The target is a VOC domain-containing protein: MEITASAISLNVDDVTTSAEFVKQHFGFKEEMSAEGFVSLSRPDAGFNLIFLQTGLKSFKPAHLRGHRADGLLVVFVVDDIDREYIRLQSEGVTITTPIETEPWNERFFQVTDPNGVVLQLVQWISEQVSS

The starting design is a 94-residue minibinder: SRREKAEAVLQELIKIIFKAEFSDDDEEIGQEYLEFFKNEENFNVVIKLLERDGSEESREVIKLIKKNRGSAEKLRIIMHFHAMHLLFLMRLYR

The two are predicted to dock like this:
Amino acid sequence: MEITASAISLNVDDVTTSAEFVKQHFGFKEEMSAEGFVSLSRPDAGFNLIFLQTGLKSFKPAHLRGHRADGLLVVFVVDDIDREYIRLQSEGVTITTPIETEPWNERFFQVTDPNGVVLQLVQWISEQVSS
Amino acid sequence: SRREKAEAVLQELIKIIFKAEFSDDDEEIGQEYLEFFKNEENFNVVIKLLERDGSEESREVIKLIKKNRGSAEKLRIIMHFHAMHLLFLMRLYR
Repeated sequence: MEITASAISLNVDDVTTSAEFVKQHFGFKEEMSAEGFVSLSRPDAGFNLIFLQTGLKSFKPAHLRGHRADGLLVVFVVDDIDREYIRLQSEGVTITTPIETEPWNERFFQVTDPNGVVLQLVQWISEQVSS
Repeated sequence: SRREKAEAVLQELIKIIFKAEFSDDDEEIGQEYLEFFKNEENFNVVIKLLERDGSEESREVIKLIKKNRGSAEKLRIIMHFHAMHLLFLMRLYR
């Protein structure tokens, strides 16, 4: 198998608010849109984001037509989680999980968009002693 | 540029596809597809997208559009059944 492109498609109740959230706060650019649909890209993300309005008549598989994108985490590994945390707070983004450090020196925090989509920012850190 | 024209054509098509998702007016939607595909540039852009993909579904959609290009009702039915296939091709057109 050869993969030529990657995308994550998320069913949300209000596509405009999720699209504007990732454009404003995560630097995504809109590639294509219509009522109930937005496709966005960011070159360094490794995938496109697609938002579809929940309940589209033509959605496949049909049994998932009414299902929202719950229980998913959109994850970005970033170079400076503390800078991003301060920035997202200053931009008024809802912090769902404040910065936590795992026993294996992984730091993360989570934010939530207006539709309940959770984005997680992660930084792997080396063990260091601050001077 | 030719790429910008093709992108504009595909954006027009996707707007009709999503208008159909929210419309009860089958006659209006059929007429929008008829007018869209009557334009030779629009027709050629969509056919080339489907040819580039080359899947069995894409080959079938090419045949159906060519056969029914003059029928608003049949174009609407074709697009209804193949909307998600086309959407995925258009989002990967880049």

The site spans target strands carrying S9, M32, A34, F37, I50 and L52, the turn at E35 and G36, and a loop from L56 to K60. The binder meets it mainly with helices 1 and 5. Every structure here is a prediction, and every outcome is inferred from those structures rather than measured. Each mutant is made from the parent, the best design so far, and compared with it.

## E21W

What happens when tryptophan replaces E21, which lies against target L56 and K57 and hydrogen-bonds to K57 and S58?

The modelled interface deteriorates sharply, and no reliable pose emerges. Tryptophan probably cannot replace the carboxylate as an acceptor of hydrogen bonds from this loop.

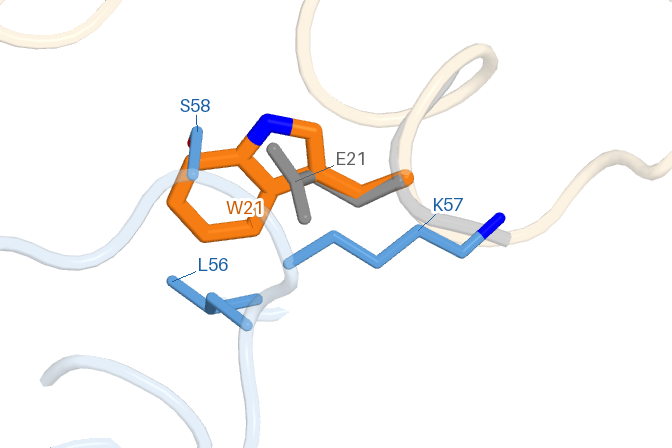
E21W laid onto the parent's pose, with the old side chain gray, the new one orange, and target L56, K57 and S58 blue. Throughout, dashed lines are the polar contacts of just the one model drawn; the text goes by what most predictions agree on, which may be fewer bonds.

## I14R + M84L

Binder I14 touches target M32 and F37, while binder M84 meets target S58 and F59. How does I14R + M84L fare?

The pair is expected to hurt badly, leaving the binder's placement uncertain. A charge against a hydrophobic patch is a plausible cause, but M84L may contribute.

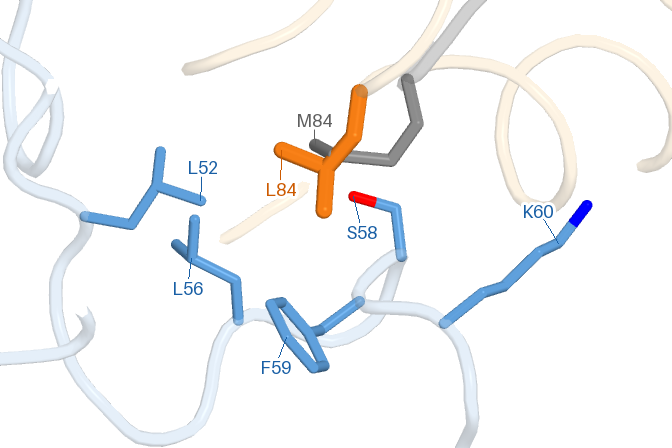
M84L with target L52, L56, S58, F59 and K60.

## F18I

Can isoleucine stand in for F18, whose ring reaches from helix 1 across target A34 to F37, L52 and L56?

The modelled interface deteriorates, with no dependable pose. Shorter and branched near the backbone, isoleucine may be unable to span this patch.

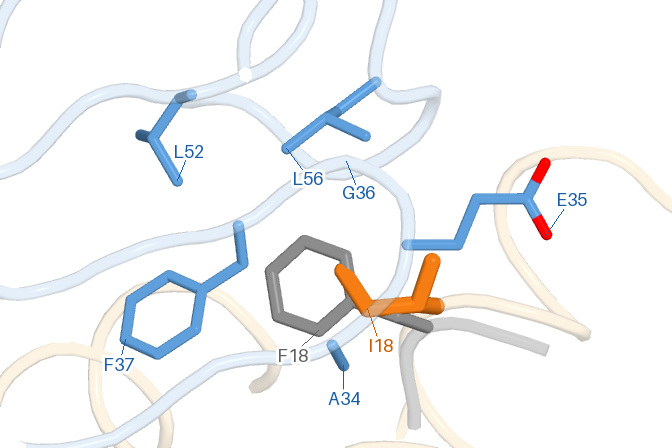
F18I with target A34 to F37, L52 and L56.

## S23V + H80G

The backbone of binder loop residue S23 hydrogen-bonds to target K57, and binder H80 grazes target S58. What does S23V + H80G do?

The prediction hardly moves, and the parent stays. V23 only brushes K57, and G80 remains at the fringe of S58, suggesting that neither original side chain contributes much here.

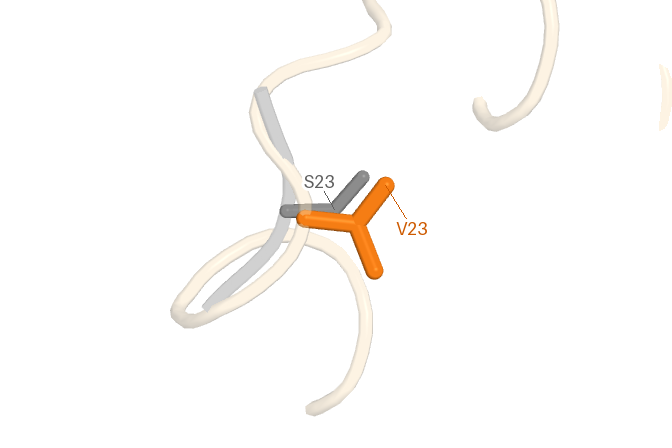
S23V, with no target residue close enough to be drawn.

## F18H

What if histidine takes the place of F18 over the target's turn and its F37, L52 and L56?

This is expected to hurt greatly, and the binder cannot be placed with confidence. Histidine keeps a ring, but is probably too polar for these hydrophobic neighbours.

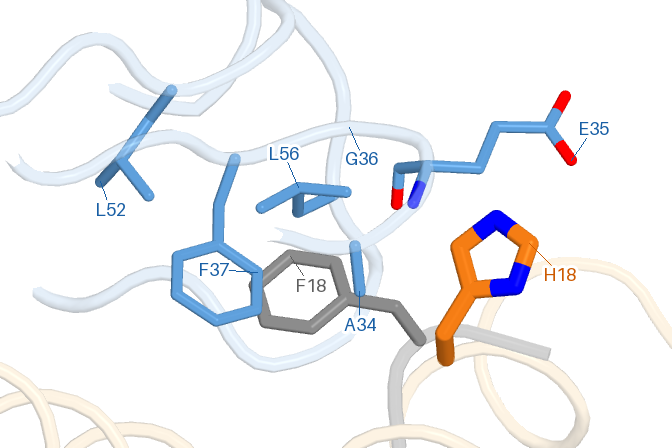
F18H with target A34 to F37, L52 and L56.

## F18M + F81E

F18 covers that same patch, while F81 on helix 5 hydrogen-bonds through its backbone to target K60. What follows from F18M + F81E?

The modelled interface improves greatly, and this mutant becomes the parent. M18 keeps the old contacts except L52, and E81 adds a salt bridge to K60. Binder L10, H80 and F88 gain contacts with target M32, S58 and L52, respectively. Both charge pairing and methionine's flexibility may help, but their shares cannot be separated.

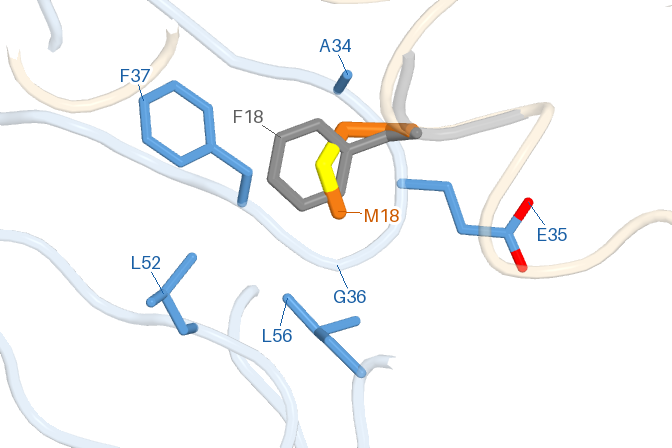
F18M with target A34 to F37, L52 and L56.

## E7Q + F88V

Binder E7 skims target M32, and binder F88 rests on target S9, I50 and L52. What is the effect of E7Q + F88V?

Together they are expected to hurt. Q7 hydrogen-bonds to target E31, and binder R91 gains contacts with target S9 and F37, but V88 has no stable partner. Losing the large ring probably outweighs those gains.

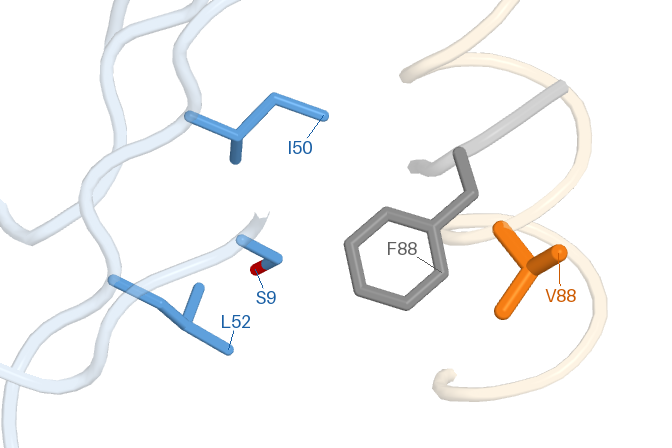
F88V with target S9, I50 and L52.

## M18L + S23W

M18 covers target A34 to F37 and L56, and the S23 backbone bonds to target K57. How does M18L + S23W compare?

The modelled interface deteriorates. L18 touches the same residues, while W23 loses the hydrogen bond. That bond also vanishes without cost in the S23V mutant, so the contacts do not readily explain the result.

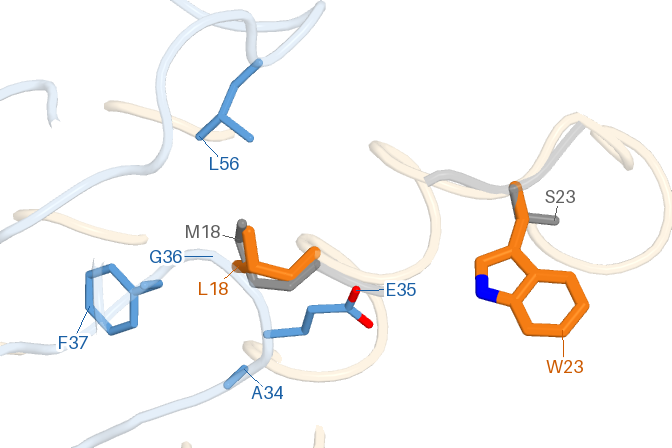
M18L + S23W with target A34 to F37 and L56.

## M18N + E81Y

What does M18N + E81Y do, given that M18 lies against target F37 and L56, and E81 pairs with target K60?

A large deterioration of the modelled interface follows, with no trustworthy pose. Asparagine is short and polar, and tyrosine cannot form a salt bridge, so either could be responsible.

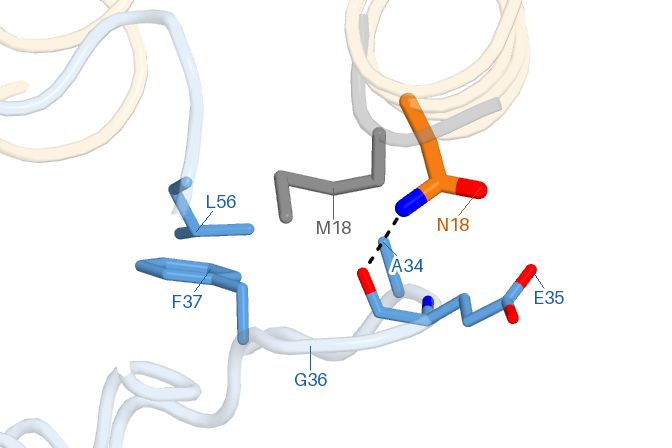
M18N with target A34 to F37 and L56.

## F22V

At the end of helix 1, F22 rests on target E35, G36 and Q53. What happens with valine there?

The substitution is expected to hurt. V22 merely grazes target K57, and seems too short to cover the turn as the ring does.

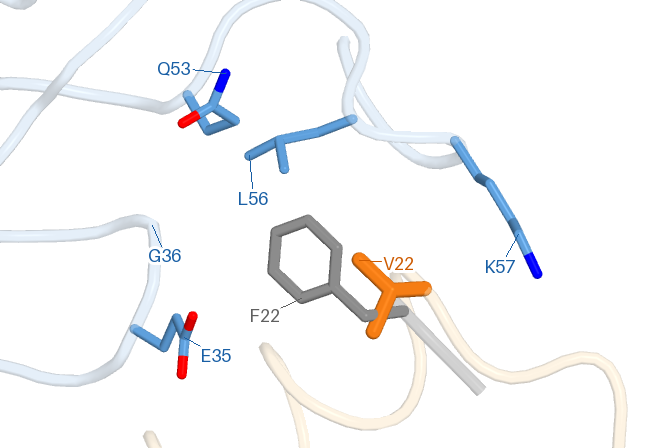
F22V with target E35, G36, Q53, L56 and K57.

## L10V + L92I

Binder L10 contacts target M32, and binder L92 just reaches target A5. Where does L10V + L92I leave the design?

The modelled interface is essentially unchanged, so the parent is kept. V10 still meets M32, while I92 makes no lasting contact. These conservative changes apparently give up little.

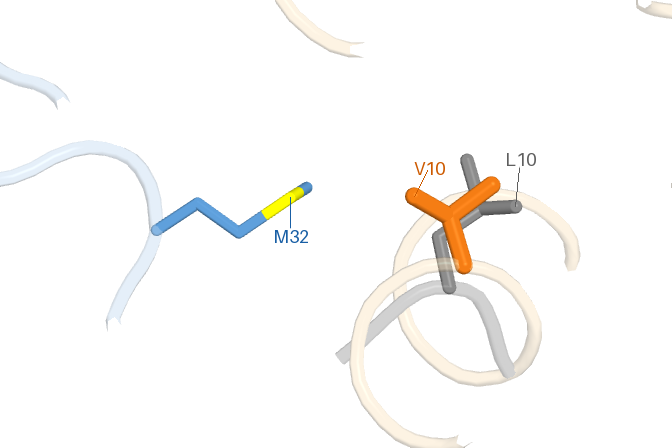
L10V with target M32.

## Q11R + M18I

Q11 hydrogen-bonds to the backbone of target S33, and M18 spans the target's turn, F37 and L56. What comes of Q11R + M18I?

The modelled interface deteriorates severely. R11 trades the bond for contact with target M32, and I18 retains only L56. Binder F22 also leaves the turn, and E81 loses its backbone bond to target K60. Poor reach by isoleucine would agree with F18I, though arginine may share the blame.

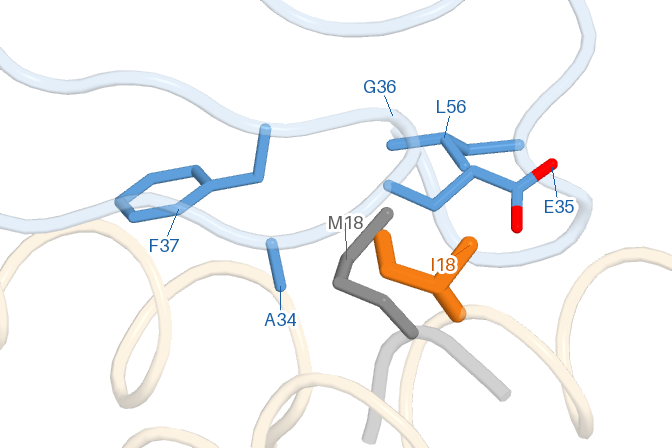
M18I with target A34 to F37 and L56.

## E81K + L87F

On helix 5, E81 forms a salt bridge with target K60, and L87 touches target F37. How does E81K + L87F turn out?

The combination is expected to hurt. F87 adds target L52, but K81 scarcely meets K60, and binder L10 and H80 lose contacts. Repulsion between the lysines is a likely factor, although the larger ring could also shift the helix.

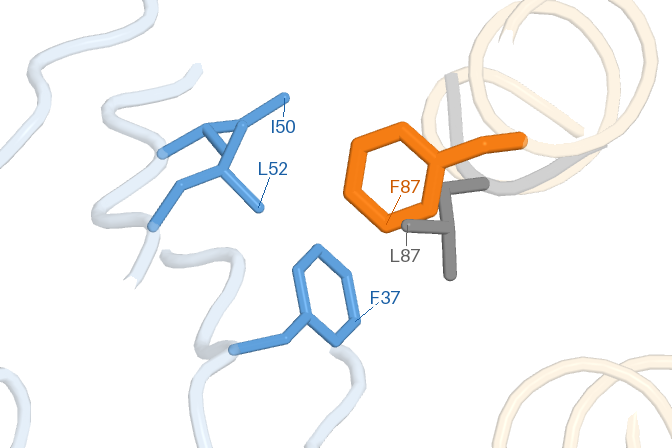
L87F with target F37, I50 and L52.

## L87W

What if L87, beside target F37, becomes tryptophan with no other change?

Here the modelled interface deteriorates. W87 only brushes target L56, and binder L10 and F88 lose target M32 and I50, respectively. The bulky indole probably disturbs how both helices sit.

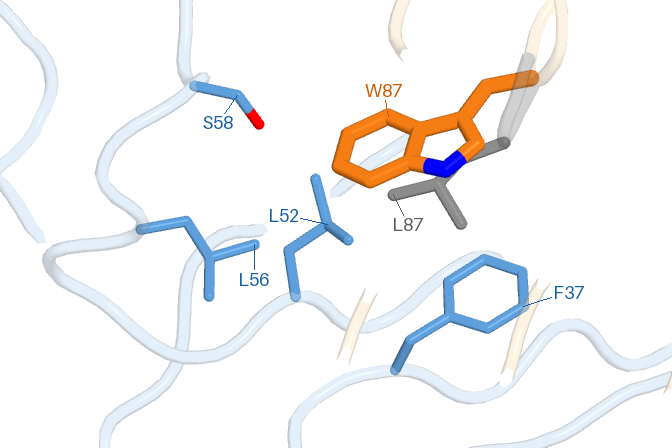
L87W with target F37, L52, L56 and S58.

## F22H

Can histidine take over from F22 against target E35, G36 and Q53?

The swap is expected to hurt. H22 keeps only E35, suggesting that a smaller, more polar ring covers this surface less well.

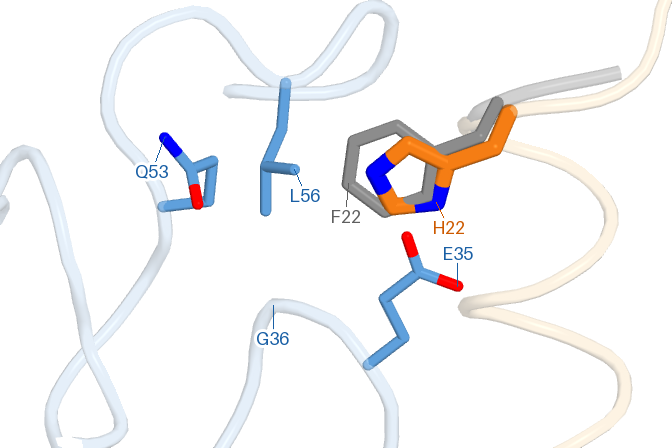
F22H with target E35, G36, Q53 and L56.

## Q11L + E81W

Q11 bonds to the target's S33 backbone, and E81 pairs with target K60. What is the result of Q11L + E81W?

Relative to the parent, the modelled interface deteriorates. L11 only skims target M32 and S33, and W81 keeps the backbone bond without the salt bridge. Losing either polar interaction could matter, as could the reduced packing of binder L10 and F88.

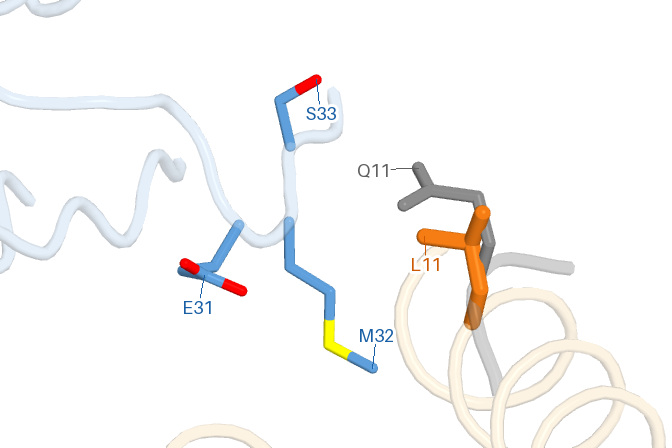
Q11L with target E31, M32 and S33.

## R91A

Near the end of helix 5, R91 leans on target A7. What does alanine do there?

It is expected to help greatly, and the mutant becomes the parent. A91 sits against target F37 and I50, while binder L92 gains target A5 and N48. Removing a long, charged side chain probably lets the helix settle onto the hydrophobic face of the strands.

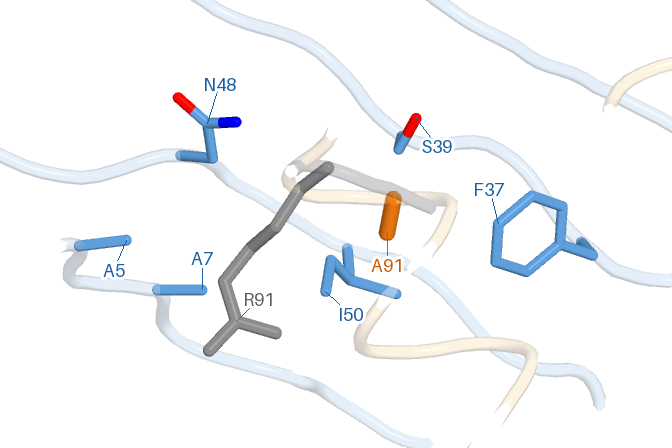
R91A with target A5, A7, F37, S39, N48 and I50.

## I14A + A20S

I14 contacts target M32 and F37, and the backbone of binder A20 hydrogen-bonds to target K57. What changes with I14A + A20S?

The modelled interface holds about level, and neither substitution is carried forward. Both new residues keep those contacts, so position 14 apparently does not need isoleucine's full bulk in this parent.

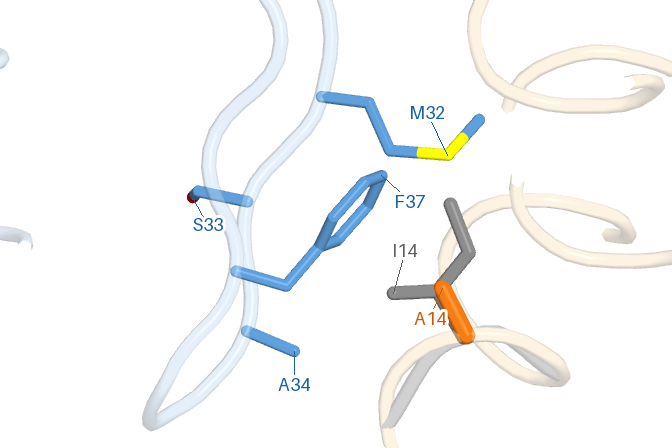
I14A with target M32, S33, A34 and F37.

## L10F

How does phenylalanine fare in place of L10, which lies against target M32?

It is expected to make little difference, and the parent stays. F10 still meets M32, with small contact shifts elsewhere. Together with the L10V mutant, this suggests that the position accepts hydrophobic side chains of several sizes.

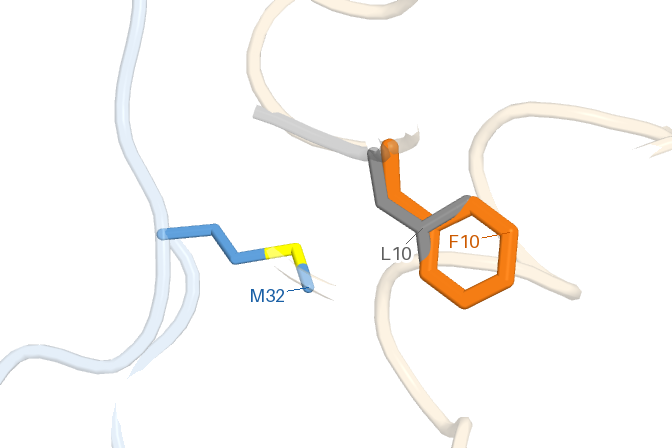
L10F with target M32.

## What does this target want from a binder?

The best design carries F18M + F81E + R91A, with a confidently modelled interface that is much improved over the start: SRREKAEAVLQELIKIIMKAEFSDDDEEIGQEYLEFFKNEENFNVVIKLLERDGSEESREVIKLIKKNRGSAEKLRIIMHEHAMHLLFLMALYR

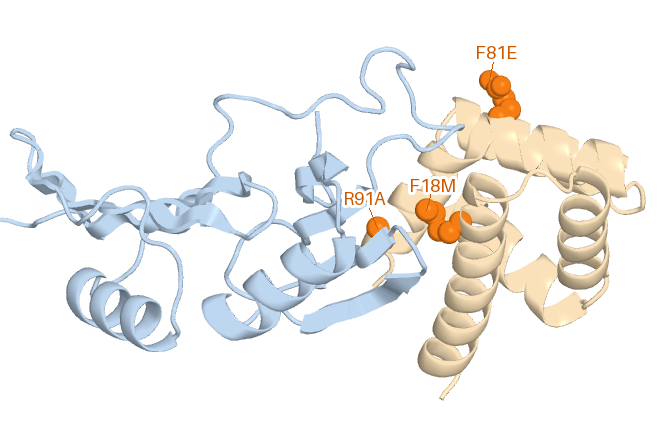
The final complex, with the target pale blue, the binder pale orange, and the side chains that differ from the start as orange spheres.

On helix 1, the predictions favor a hydrophobic side chain with reach at position 18, spanning the target's turn, F37 and L56. Methionine serves in the best design, although its advantage over phenylalanine is never isolated. They also favor phenylalanine at 22 over target E35, G36 and Q53, and glutamate at 21 to hydrogen-bond with target K57 and S58. The bond from binder Q11 to the target backbone may be worth keeping, while positions 10 and 14 tolerate smaller nonpolar residues.

On helix 5, the clearest predicted gain comes from a small residue, alanine, at 91 against target F37 and I50. Leucine suits position 87. Paired substitutions suggest keeping an aromatic ring at 88 over target I50 and L52, and an acidic residue at 81 opposite target K60.

The predictions argue against polar or beta-branched residues at 18, smaller side chains at 22, tryptophan at 21 or 87, and arginine at 91. Less certainly, they also disfavor positive charge at 14 or 81.